The target is a NUDIX domain-containing protein from Trebonia.

Target sequence: MAEPEYPERLAGRVIAIDPAGRVLLFFYDDMPPKGRHWSTPGGGAEDGEDSHTAARRELLEETGWADVPVPPREVHAESNVQWANLRGTPTLCLQHDHYFVGRVPEEERPLGAVAAMHVSDGIADHRWWTLEELDATTEDVYPRGLPDLLRRL

Starting minibinder sequence: SGMSEAFKIDQIKASLKGLAQLLKDLKDLLEDIADNGGDDDDRDRRRKDLERIIKYMAMLIGIIAEALA

In silico complex, binder last:
């Protein structure tokens, strides 16, 4: 059976890891069925932007950190059909998320002055997660398989 | 619009899944009220949660209606 054709969206994301191996996740309260979930910093690429440039820009915007290196080596990618705002209208899109690593020098590094950006992006909370917490959680976390991915980094 | 029939069906399916999730959220809110009602802080949280449910239900119903138009 033929699959529908979706508008496609490119996104870049950063797995931000502290010295103790914790990962920073943001909590979203999106339109269902995706709904409430945790995801890495990141978002959609702008016109002409590749996924790595988008990942770095979004990290700065969503954390306020201007000094965290994000090497261009992609460590994971996954694609999901999800709601996106296309010209002001919620529309199902095929989103391609490309993941990069940012190693942060401080344990549980505080965010900068990003509250307005979080309101704009629908980010309701943030948390540094341990590997053990990620193994145990029943909450919806992206990327899928994040604990195993972290073990390989 | 130029949407294919398969795409419109998927819009409807995703919207119905979203509505089913919101119905469960509403059921959970009702259970919370039955178990823990009476606190002013809980009233504000419950109002905000109900407003979120109503907002998303209206949006998803609108998407279904547009897909069927």
């Amino acid at each position: 059976m033929a699959e529908p054709e979706y508008p496609e969206r490119l996104a870049g994301r950063v797995i931000a890891i502290d010295p103790a191996g914790r990962v920073l996740l943001f909590f979203y309260d999106d339109m269902p069925p995706k709904g409430r979930h945790w995801s890495t910093p990141g978002g959609g690429a702008e016109d002409g932007e590749d996924s790595h440039t988008a990942a770095r820009r979004e990290l700065l915007e969503e954390t306020g950190w201007a000094d965290v290196p994000v090497p261009p080596r992609e460590v994971h990618a996954e694609s999901n059909v999800q709601w996106a705002n296309l010209r002001g209208t919620p529309t199902l899109c095929l989103q391609h998320d490309h993941y990069f690593v940012g190693r942060v020098p401080e344990e549980e590094r505080p965010l900068g002055a990003v509250a307005a950006m979080h309101v704009s992006d629908g980010i309701a909370d943030h948390r540094w997660w341990t590997l053990e917490e990620l193994d145990a959680t029943t909450e919806d976390v992206y990327p899928r398989g994040l604990p195993d991915l972290l073990r390989r980094l | 619009s130029g949407m294919s029939e398969a795409f419109k069906i998927d819009q409807i399916k995703a919207s119905l899944k979203g509505l089913a999730q919101l119905l469960k959220d509403l059921k959970d809110l009702l259970e919370d009220i039955a178990d823990n009602g009476g606190d002013d802080d809980d009233r504000d949280r419950r109002r905000k949660d109900l407003e979120r449910i109503i907002k998303y239900m209206a949006m998803l119903i609108g998407i279904i209606a547009e897909a069927l138009a």

Every structure and binding effect described here came from computation rather than experiment.

## Candidate 1

We begin with A6V+F7M+S15I, all on the binder's first helix. Ala6 had rested on the target's Pro4, Phe7 on its Tyr6, Pro7, Thr91 and Leu92, and Ser15 had just grazed its Trp83.

Per the model, the trio probably impaired recognition severely, so the start remained the working design. No reliable pose emerged. Losing the broad aromatic ring may have hurt, but the three mutations were not separated.

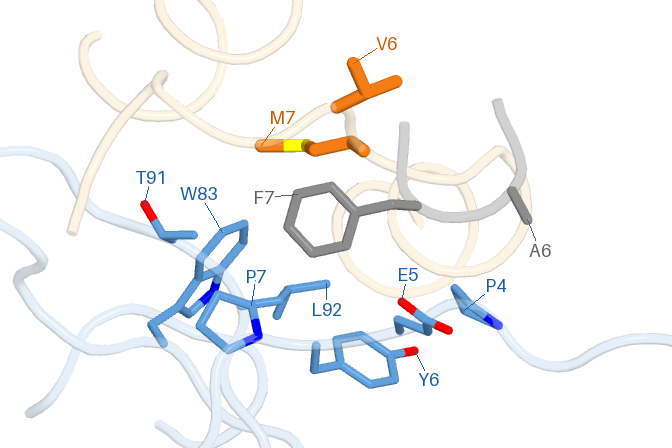
F7M and A6V overlaid on the earlier pose near the target's Pro4, Tyr6 and Leu92, with old side chains gray, new ones orange and target residues blue. Here and below, any dashes link polar atoms that lie close in one sampled model; only those that persist from model to model count as bonds in the text.

## Candidate 2

Next came A6V+Q11V+Y56E. Ala6 had touched the target's Pro4, and Gln11 had hydrogen-bonded to its Leu92 backbone. On the second helix, Tyr56 had bonded to the target's Asp29 backbone and lain along Asp30, Met31 and Pro32.

The predicted verdict was greatly reduced binding, and the set was dropped. The binder could not be placed with confidence. One possible cause was a glutamate brought close to two target aspartates.

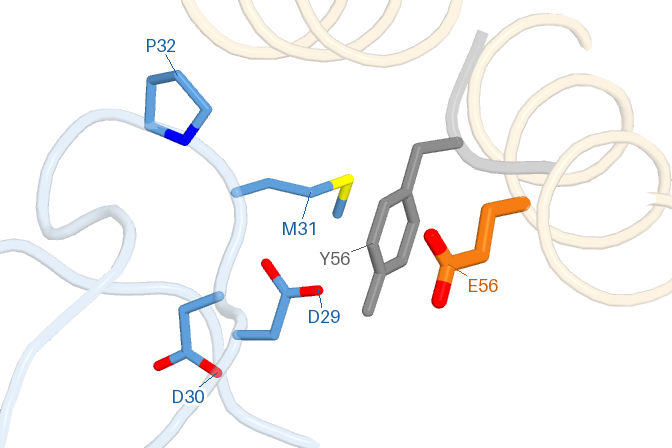
Y56E beside the target's Asp29, Asp30, Met31 and Pro32.

## Candidate 3

Q11L+M59I replaced the glutamine bonded to the target's Leu92 and the methionine resting on its Met31.

For this pair against the target, the forecast was strongly unfavorable, and neither was kept. The pose was uncertain. Leucine may have given up the hydrogen bond without enough packing in return, or branched isoleucine may have fitted poorly.

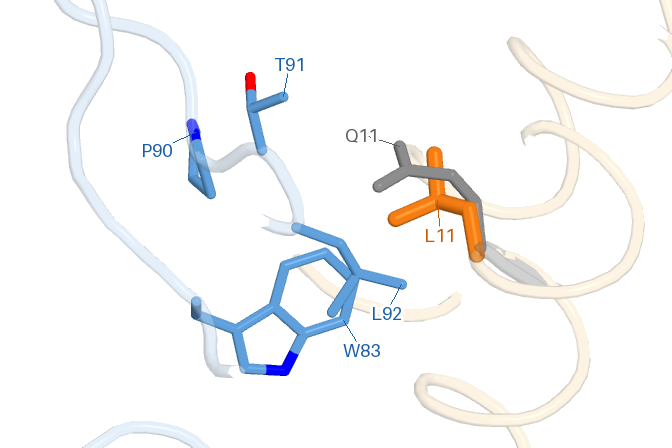
Q11L overlaid on the earlier pose, near the target's Trp83, Thr91 and Leu92.

## Candidate 4

A14Q changed a single first-helix alanine that had sat against the target's Trp83 and Leu92.

According to the model, it probably impaired recognition, and alanine stayed. There was no dependable pose to inspect, but a polar amide plausibly suited those hydrophobic neighbors badly.

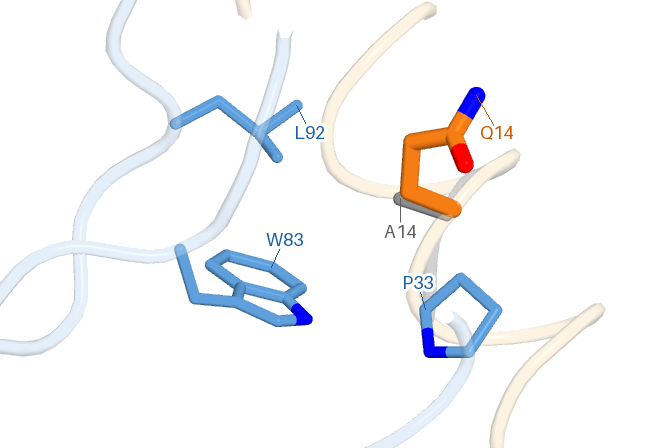
A14Q overlaid on the earlier pose, among the target's Pro33, Trp83 and Leu92.

## Candidate 5

Now consider G18M+M59F. Gly18 had only brushed the target's Pro32 and Pro33, while Met59 had leaned on its Met31.

The computed verdict was reduced binding, so the pair was set aside. Met18 reached both prolines, Phe59 added the target's Trp83 and Pro90, and the binder's Tyr56 gained hydrogen bonds. However, Phe7 lost the target's Leu92, and Ala14 lost both Trp83 and Leu92. The added bulk may have levered the first helix off that patch.

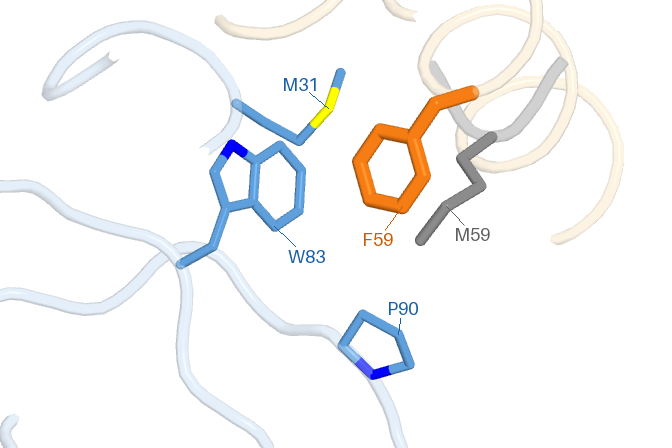
M59F with the target's Met31, Trp83 and Pro90.

## Candidate 6

Q11Y+M59L again changed the binder residues that met the target's Leu92 and Met31, respectively.

The prediction for this pairing was favorable, and it became the working design. Tyr11 preserved the Leu92 backbone bond while spreading over the target's Trp83, Thr91 and Leu92. Leu59 made no lasting contact, and Phe7 traded the target's Pro7, Thr91 and Leu92 for Glu5. Tyrosine's wider packing was a plausible source of the gain, though neither mutation was tested alone.

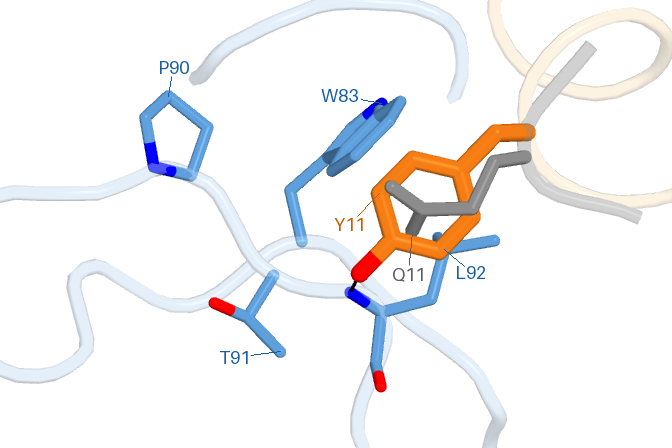
Q11Y with the target's Trp83, Pro90, Thr91 and Leu92.

## Candidate 7

K17L+L22F+Y56A altered three residues facing one target loop. Lys17 had met its Pro33, Leu22 its Pro32, and Tyr56 the stretch from Asp29 to Pro32.

Per the model, recognition probably suffered badly, and the set was discarded. No convincing complex formed. Alanine removed both the ring and the hydroxyl of Tyr56, a likely cost, although its companions may have contributed.

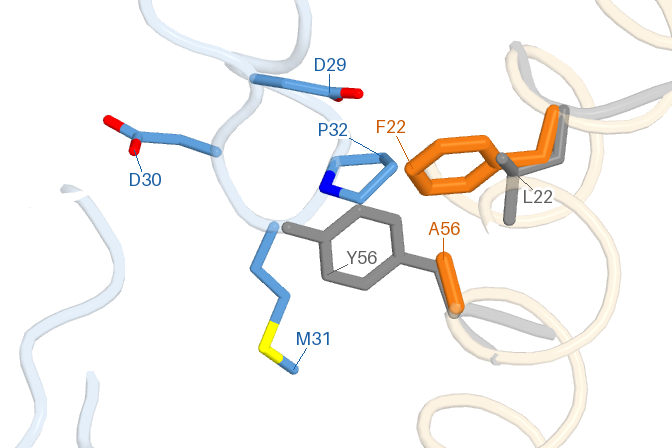
Y56A and L22F overlaid on the earlier pose, beside target residues Asp29 to Pro32.

## Candidate 8

In K17R+G18S, the original lysine had lain against the target's Pro33, and the glycine had skimmed its Pro32 and Pro33.

The verdict was a steep fall in predicted binding, leaving the working design as it was. Both mutations looked mild, and without a trustworthy pose, contacts offered no explanation.

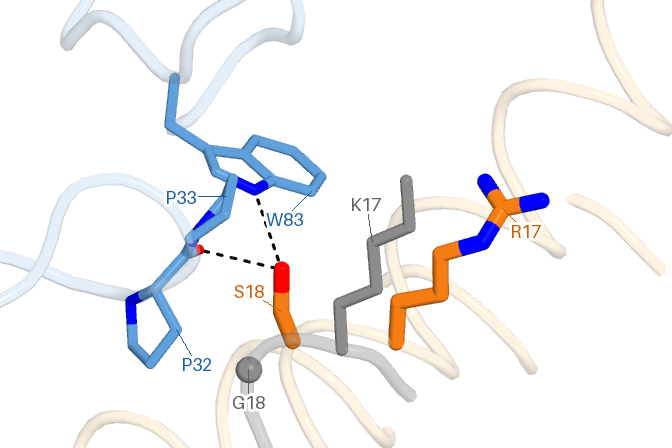
G18S and K17R near the target's Pro32, Pro33 and Trp83.

## Candidate 9

Y56R changed only the tyrosine that had bonded to the target's Asp29 backbone and covered Asp30, Met31 and Pro32.

Against this target, arginine was computed to be highly unfavorable, so tyrosine remained. The binder found no clear placement. Nearby aspartates might seem to invite a positive charge, but this loop apparently preferred a flat ring with a well-placed hydroxyl.

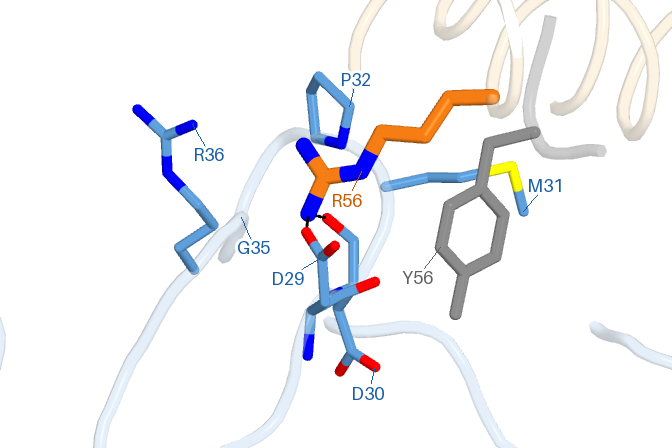
Y56R with target residues Asp29 to Pro32, Gly35 and Arg36.

## Candidate 10

F7N+L22F followed. By this point Phe7 lay on the target's Pro4, Glu5 and Tyr6, and Leu22 touched its Pro32.

The model suggested a large loss of recognition, and neither mutation went forward. The pose was unresolved. Small, polar asparagine probably could not replace the ring's packing, though L22F, also present in candidate 7, could have shared the blame.

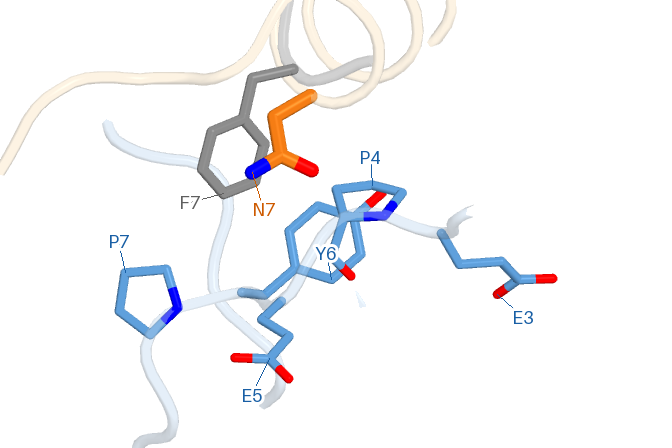
F7N overlaid on the earlier pose, along target residues Glu3 to Pro7.

## Candidate 11

M3F+K17Q changed a binder loop methionine with no regular target partner, and the lysine beside the target's Pro33.

The modelled verdict was much weaker binding, and the pair was rejected. Phe3 also found no steady partner. Gln17 bonded to the target's Glu5 backbone, while the binder's Gln21 picked up Pro33. That switch hinted at a shifted helix, but did not explain so large a loss.

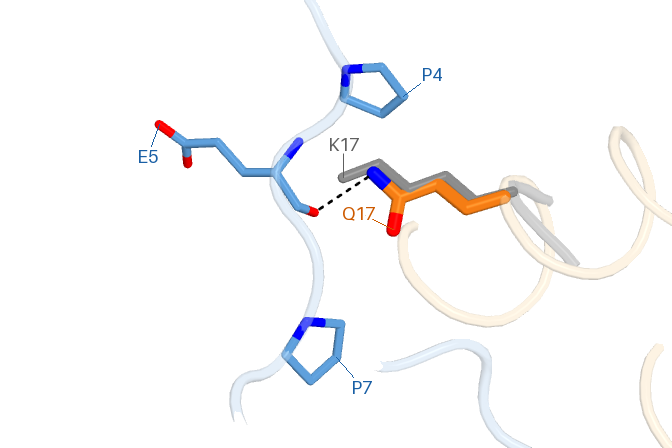
K17Q near the target's Pro4, Glu5 and Pro7, with the old binder overlaid on the new pose.

## Candidate 12

A14M returned to the alanine facing the target's Trp83 and Leu92.

Here the predicted effect on binding was favorable, and the mutation joined the working design. Met14 held both contacts and extended to the target's Pro33 and Val81. A flexible, nonpolar chain seemingly filled space that alanine had left open. Similarly sized glutamine had fared worse in the starting design, suggesting that hydrophobicity mattered along with reach.

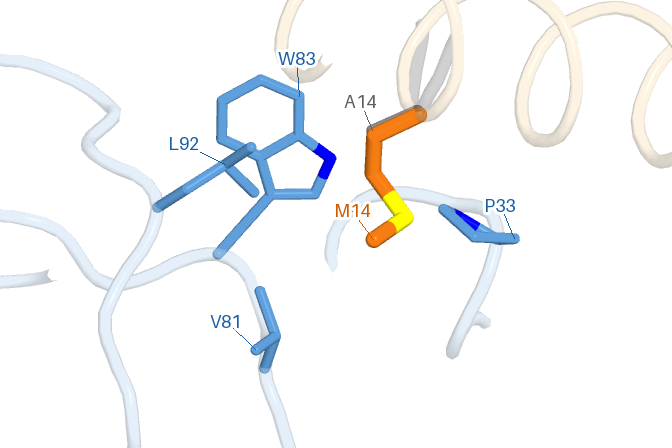
A14M among the target's Pro33, Val81, Trp83 and Leu92.

## Candidate 13

Take D10P+G18A next. Asp10 had hydrogen-bonded to the target's Tyr6, and Gly18 had made glancing contact with its Pro32 and Pro33.

By the model's account, recognition probably deteriorated sharply, so both were dropped. No credible pose resulted. Proline lacks a backbone amide hydrogen and may have distorted the first helix, although a cost from Ala18 could not be excluded.

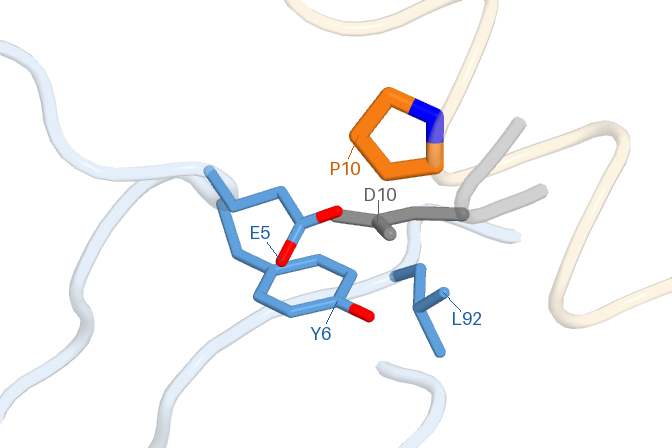
D10P near the target's Glu5, Tyr6 and Leu92.

## Candidate 14

D10A+Y11M+R46H spanned both helices. Asp10 had bonded to the target's Tyr6, and Tyr11 had covered its Trp83, Thr91 and Leu92, bonding to the Leu92 backbone. Arg46 had no consistent target contact.

The verdict was improved predicted binding, and all three entered the working design. Ala10 nestled against Tyr6, Met11 retained tyrosine's packing partners, and His46 stayed uninvolved. Phe7 regained the target's Pro7 and Leu92. Both hydrogen bonds were gone, so a better nonpolar fit may have outweighed them, though no single mutation could be credited.

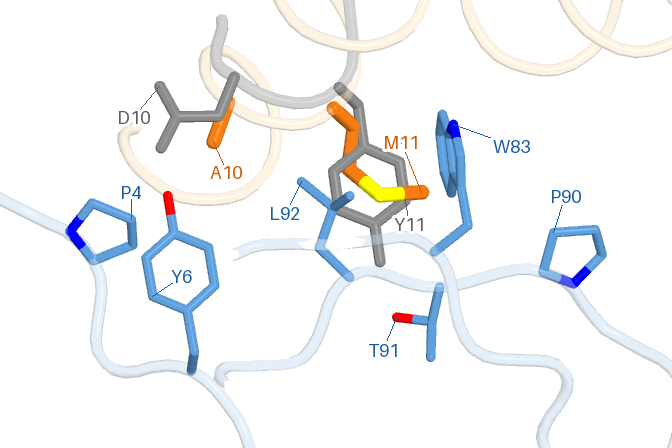
Y11M and D10A with the target's Tyr6, Trp83, Thr91 and Leu92.

## Candidate 15

M11W+M14W replaced two methionines that shared the target's Trp83 and Leu92. Met11 had also touched its Thr91, and Met14 its Pro33 and Val81.

The computed match with the target was very unfavorable, and the methionines stayed. The binder adopted a different pose, with Trp11 scarcely reaching the target's Leu86 and Thr91, and Trp14 lying on its Tyr6 and Pro7. Together, the rings were probably too bulky for the original site.

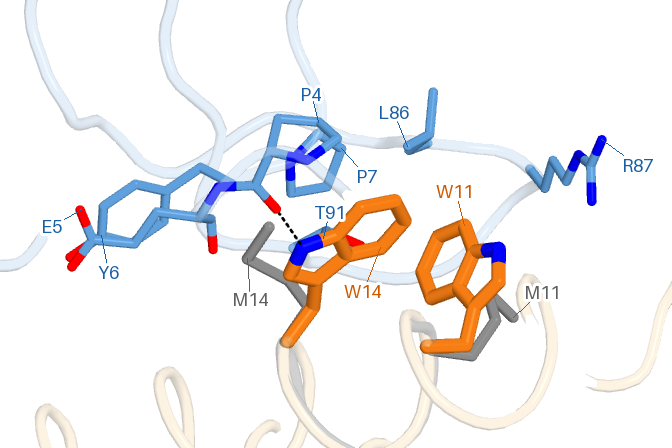
M14W and M11W near the target's Tyr6, Pro7, Leu86 and Thr91, with the old binder overlaid on the new pose.

## Candidate 16

E5L changed a first-helix glutamate that had no sustained contact with the target.

Per the model, it probably left recognition about the same, and it was not adopted. Leucine made no stable contact either, presumably because this position lay outside the interface.

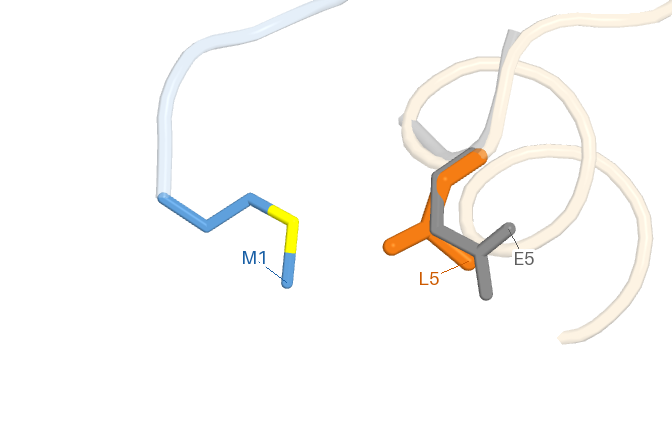
E5L with the target's Met1.

## Candidate 17

A10D+M14K changed the alanine against the target's Tyr6 and the methionine among its Pro33, Val81, Trp83 and Leu92.

The predicted verdict was far poorer binding, and the working design stood. No well-defined pose appeared. Earlier working designs had tolerated Asp10, so the likelier problem was lysine's charge in a hydrophobic pocket.

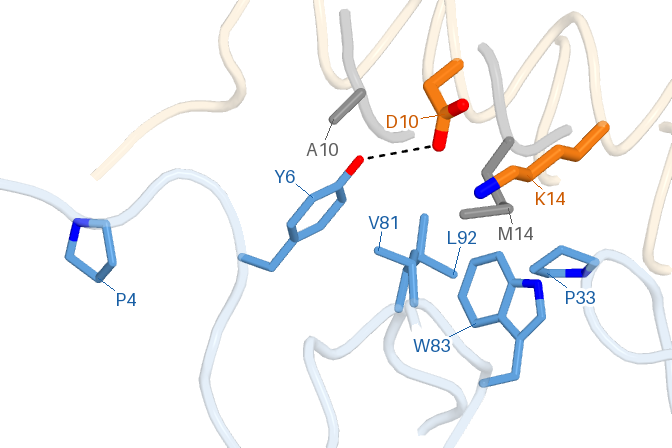
M14K and A10D with the target's Tyr6, Pro33, Val81, Trp83 and Leu92.

## What the predictions favor

Candidate 14 was the best overall, with predicted binding far better than the start's. It carried D10A+Q11M+A14M+R46H+M59L relative to the starting sequence.

Final sequence: SGMSEAFKIAMIKMSLKGLAQLLKDLKDLLEDIADNGGDDDDRDRHRKDLERIIKYMALLIGIIAEALA

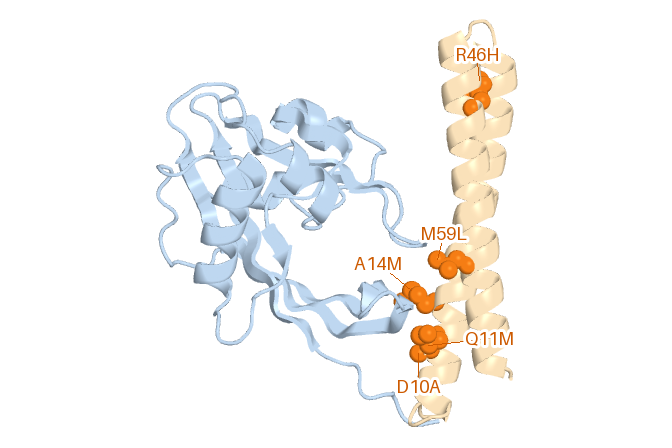
The whole final complex, with the target pale blue, the binder pale orange and side chains that differ from the start as orange spheres.

On the binder's first helix, the predictions favor a largely nonpolar face. Flexible methionines at 11 and 14 cover the target's Trp83 and Leu92, with the clearest evidence for Met14. Aromatic Phe7 and small Ala6 and Ala10 meet the target's Pro4 to Pro7 segment, while Lys17, Gln21 and Leu22 line its Pro32 and Pro33.

On the second helix, they favor tyrosine at 56, for packing and a bond to the target's Asp29 backbone. Aliphatic Leu59, Leu60 and Ile63 cover the target's Met31, Trp83 and Pro90. Asp49 and Arg52 form modelled salt bridges to the target's Arg36 and Asp29, respectively, though neither was varied.

The predictions argue against replacing Tyr56 or making position 14 polar. On the less direct evidence of combined mutations, they also discourage losing Phe7, proline at 10, paired tryptophans at 11 and 14, and changes to Lys17, Gly18 or Leu22.